A nanobody against a helix-turn-helix protein from Bacillota

The surface that the nanobody covered on this helix-turn-helix protein from Bacillota was formed by two helices and their adjoining loops, a patch of hydrophobic side chains mixed with threonines and charged residues. All structures and outcomes here were model predictions, and experiments might show something different.

Target sequence: MYTKRELTPFGVAVKKALIDRRMTQQELARRIGTSRQYLDLILFGQRAGTQYVTRIIKALDLRIEDNEKTA

Starting nanobody: QVQLVESGGGLVQAGGSLRLSCAASGSISKYVLVGWYRQAPGKQRELVAAILGRVQIIYADSVKGRFTLSRDNAKNTVYLQMNSLKPEDTAVYYCNVDSRDDYWGQGTQVTVSS

Residues were numbered sequentially along each chain, without an antibody numbering scheme. Each variant was made from the running best, initially the starting nanobody, and compared with it.

The substitution V32A, in CDR1, gave a large predicted loss and was discarded. The binder's Val32 had rested against the target's Ile57, Leu62, Arg63 and Ile64, whereas the alanine variant could not be placed reliably on the target. Valine's two extra carbons probably filled space that a lone methyl group could not.

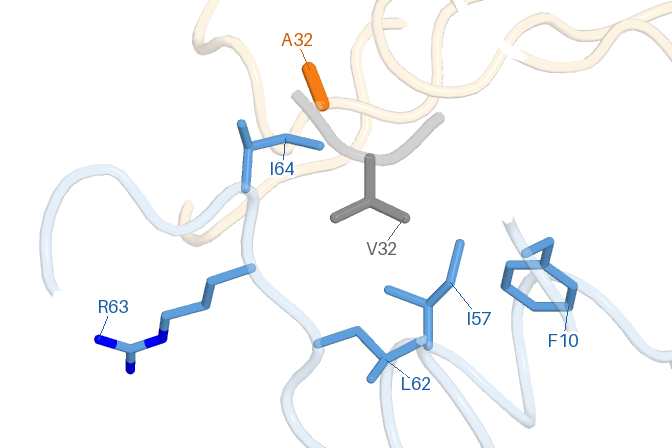
V32A laid onto the earlier design's pose, with the old side chain gray, the new one orange, and target residues Phe10, Ile57, Leu62, Arg63 and Ile64 blue. Dashes in these pictures mark polar contacts in a single prediction; the text counts only contacts that most of the models share.

With D98S, in CDR3, predicted binding was greatly improved, and this variant became the running best. Asp98 had made no consistent contact, and serine only grazed the target's Thr54 and Lys58. The larger changes lay next door, where the backbones of the binder's Ser99 and Arg100 gained hydrogen bonds to Lys58. Ser99 also gave up its packing against Thr54, and Arg100 came near the target's like-charged Arg63. Removing the aspartate may have let the loop settle more favorably.

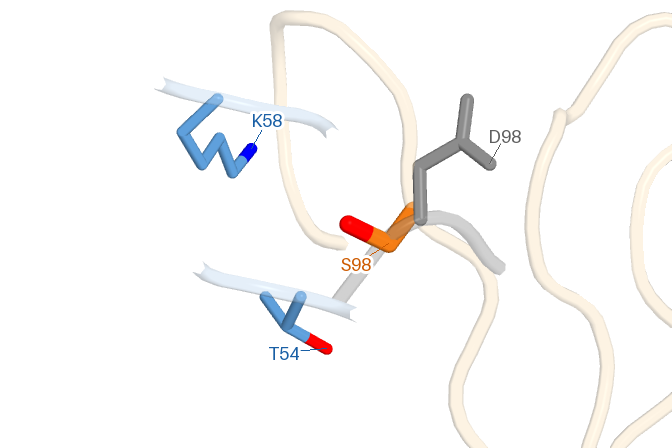
D98S with target residues Thr54 and Lys58.

S98A left predicted binding essentially unchanged, and serine was retained. Alanine lost the light contacts with the target's Thr54 and Lys58, which suggested that the earlier gain owed more to removing aspartate than to adding a hydroxyl group.

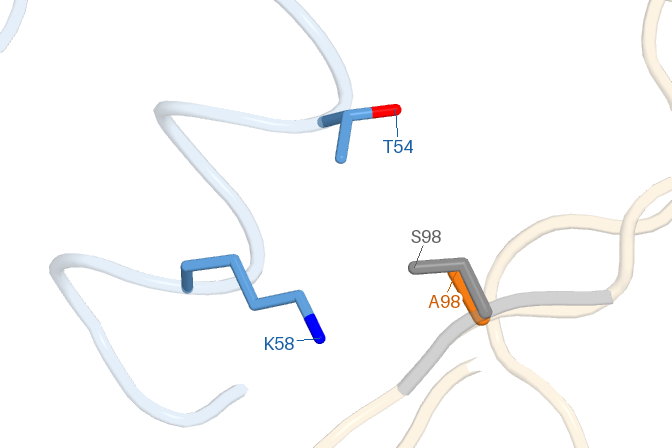
S98A with target residues Thr54 and Lys58.

Farther along CDR3, D102E ranked about level with the running best and was not adopted. Both aspartate and glutamate formed a salt bridge with the target's Lys58. The flexible lysine could apparently meet a carboxylate at either length.

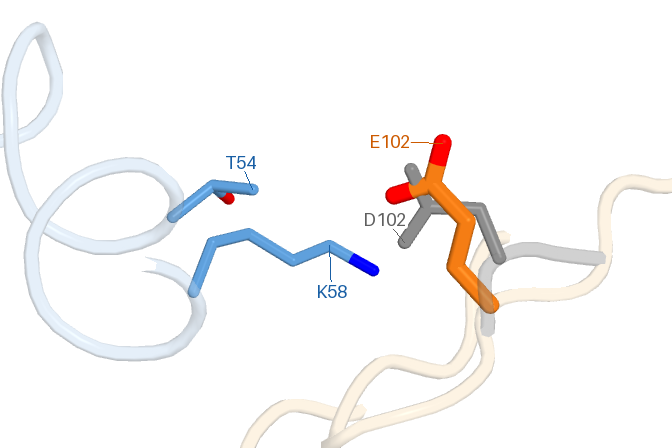
D102E with target residues Thr54 and Lys58.

Predicted affinity fell with R54Y, in CDR2, so arginine stayed. The binder's Arg54 had packed against the target's Ile64, which tyrosine only brushed. Its salt bridge to the target's Asp66, seen in the starting design, was already absent from the running best. A flexible chain may simply have lain along Ile64 better than a rigid ring.

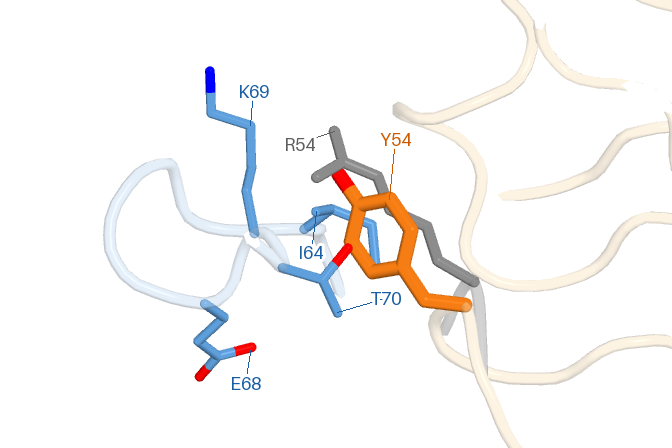
R54Y with target residues Ile64, Glu68, Lys69 and Thr70.

The I58V variant, altered at the end of CDR2, scored below the running best and was dropped. In that design the binder's Ile58 sat against the target's Thr50 and Val53. Valine, one carbon shorter, lost Val53 and made only faint contact with Ala48 and Thr50, so reach seemed to matter here.

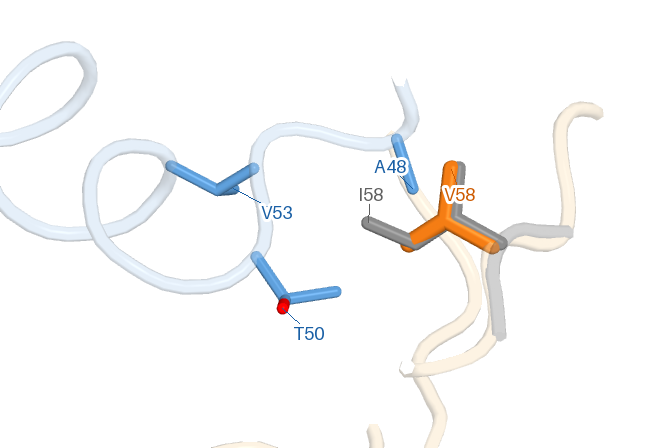
I58V with target residues Ala48, Thr50 and Val53.

In CDR1, L33G sharply reduced predicted binding and was set aside. Leu33 had pressed against the target's Ile57, which glycine scarcely touched. The binder's Ile58 also lost its packing on Val53, and Ser99 and Arg100 lost their backbone hydrogen bonds to Lys58. The leucine thus appeared to support the seating of both other binding loops.

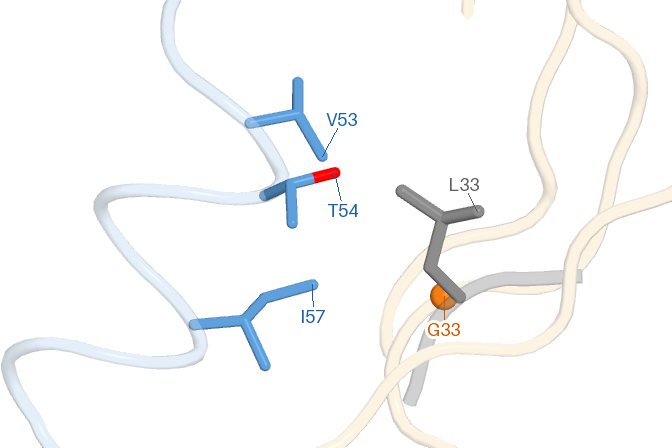
L33G with target residues Val53, Thr54 and Ile57.

I58F ranked far lower than the running best and was not kept. Where isoleucine had fitted against the target's Thr50 and Val53, phenylalanine left the complex without a dependable arrangement. The ring was plausibly too bulky for the space, despite being hydrophobic.

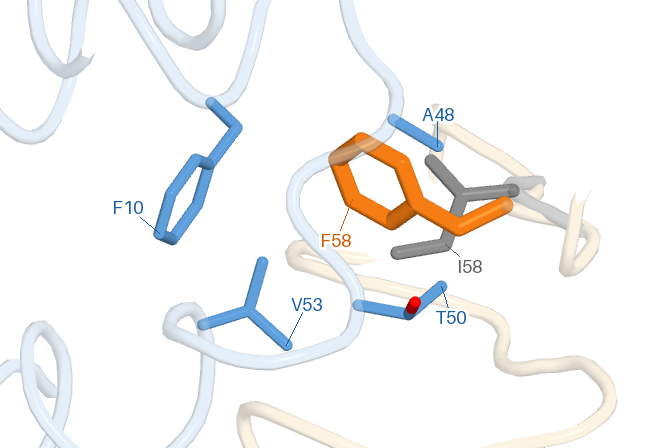
I58F laid onto the earlier design's pose, with target residues Phe10, Ala48, Thr50 and Val53.

For I58T the result was a large predicted loss, and isoleucine remained. Like valine, threonine merely skimmed the target's Ala48 and Thr50 and missed Val53. The contacts did not explain why it fared worse than the similarly shaped valine, though partly burying a hydroxyl group could have added a cost.

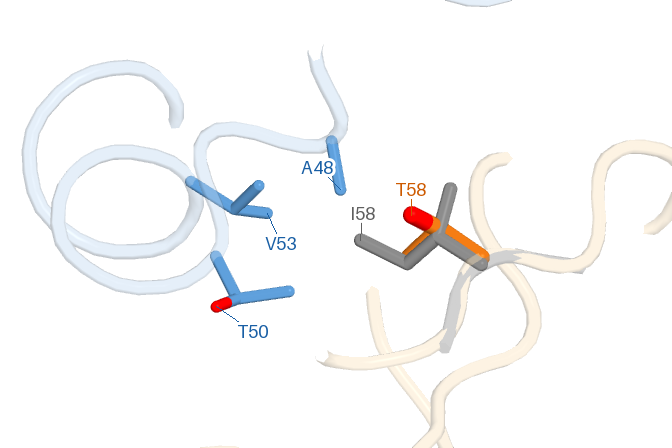
I58T with target residues Ala48, Thr50 and Val53.

Predicted affinity fell steeply with L33R, which was also discarded. Leucine's packing on the target's Ile57 gave way to a complex with no reliable orientation. A long, charged side chain was probably a poor match for this nonpolar spot.

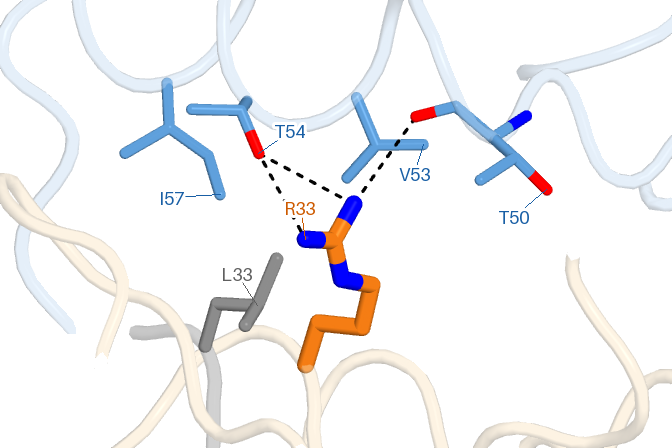
L33R with target residues Thr50, Val53, Thr54 and Ile57.

G53L, in CDR2, produced a predicted gain and joined D98S in the running best. The binder's Gly53 had made only glancing contact with the target's Ile64, whereas leucine packed against Phe10. The binder's Leu52 already lay on that ring, so the new side chain likely extended an existing hydrophobic contact.

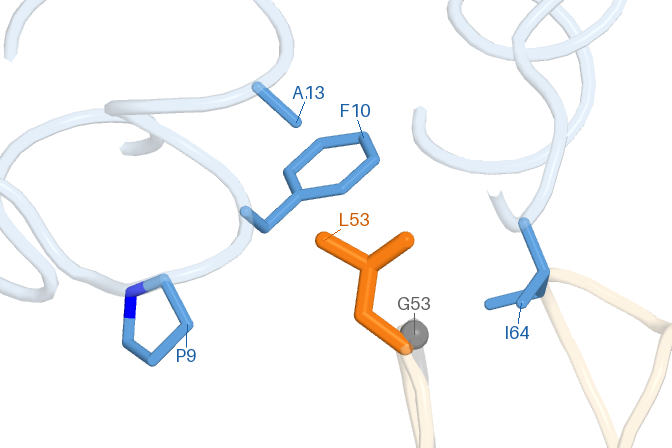
G53L with target residues Pro9, Phe10, Ala13 and Ile64.

Predicted binding was reduced by Y31R, in CDR1, and tyrosine was kept. Both side chains only brushed the target's Ile64, so the contacts offered no explanation for the difference.

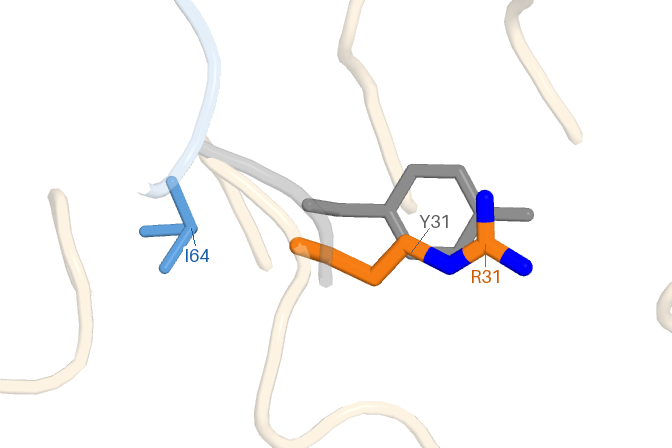
Y31R with target residue Ile64.

The CDR2 variant L52F scored far below the running best and was left behind. Phenylalanine packed against the target's Phe10 and Val53, just as leucine had. The unchanged partners did not account for the loss, although the larger, flatter side chain may have fitted less comfortably between them.

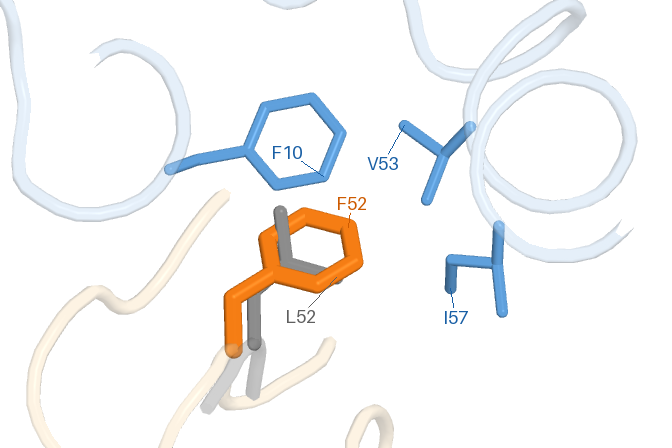
L52F with target residues Phe10, Val53 and Ile57.

L33D brought a large predicted loss, and leucine again stayed. The contact with the target's Ile57 could no longer be assigned, because the variant had no trustworthy placement. Taken with glycine and arginine, this suggested that the position needed nonpolar bulk, which neither an absent side chain nor a charge of either sign supplied.

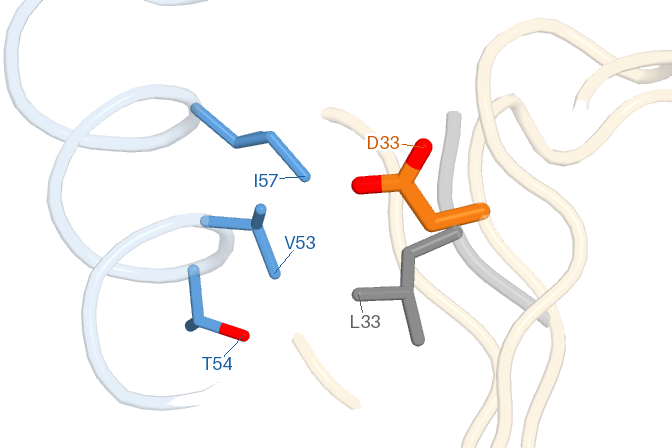
L33D laid onto the earlier design's pose, with target residues Val53, Thr54 and Ile57.

When D102E was tried again, now alongside Leu53, predicted binding was much the same and aspartate was retained. Either acid still formed the salt bridge with the target's Lys58.

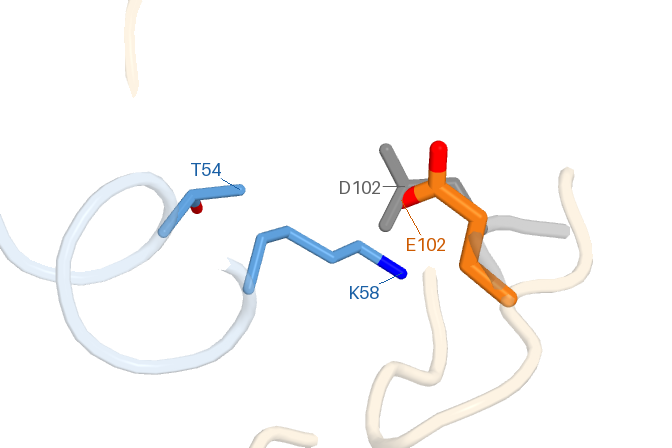
D102E with target residues Thr54 and Lys58.

S98G ranked neither clearly higher nor lower, so serine stayed. Serine had lightly touched the target's Thr54, and glycine made no lasting contact. As with alanine, a small uncharged residue seemed to be enough.

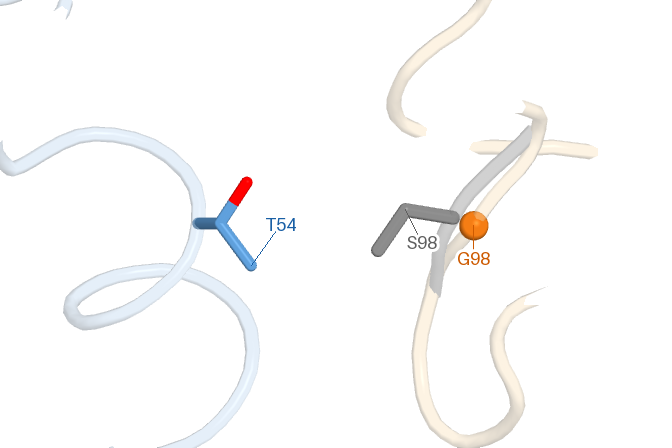
S98G with target residue Thr54.

The best design overall carried G53L and D98S. It ranked far higher than the starting nanobody, and its interface was predicted with confidence.

Final nanobody: QVQLVESGGGLVQAGGSLRLSCAASGSISKYVLVGWYRQAPGKQRELVAAILLRVQIIYADSVKGRFTLSRDNAKNTVYLQMNSLKPEDTAVYYCNVSSRDDYWGQGTQVTVSS

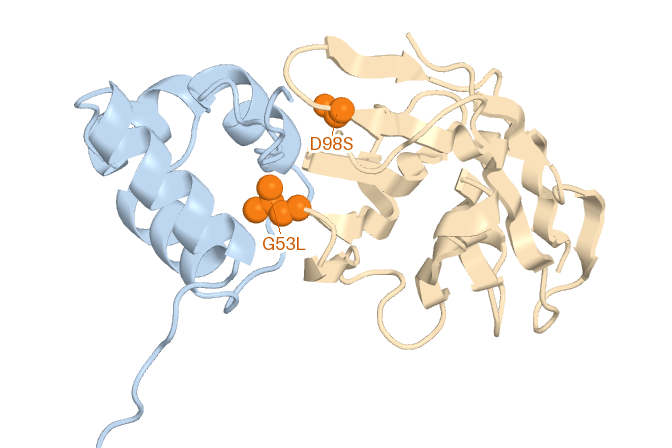
The whole final complex, with the target pale blue, the binder pale orange, and the side chains that differ from the start as orange spheres.

On this target, the predictions favored closely fitted aliphatic side chains at the center of the interface. The binder's Val32 and Leu33 covered the target's Ile57, with Val32 also reaching Leu62 and Arg63. Leu52 and Leu53 covered the target's Phe10, while Leu52 and Ile58 met its Val53. The predictions went against shrinking binder positions 32, 33 or 58, placing a charge at 33, or introducing phenylalanine at 52 or 58.

Around that center, they favored keeping the binder's Tyr31 and Arg54 near Ile64, a small uncharged residue rather than aspartate at 98, and accepted either acid at 102 opposite the target's Lys58. The binder's Arg100 bonded to Lys58 through its backbone and formed a salt bridge with Asp61, despite the nearby Arg63. Elsewhere, the binder's Gln56 hydrogen-bonded to Thr8 and the Phe10 backbone, Val55 lay on Pro9, and the framework residues Tyr37 and Leu47 met Thr54 and Thr50, respectively. These supporting positions were never substituted, so their tolerance for change remained unknown.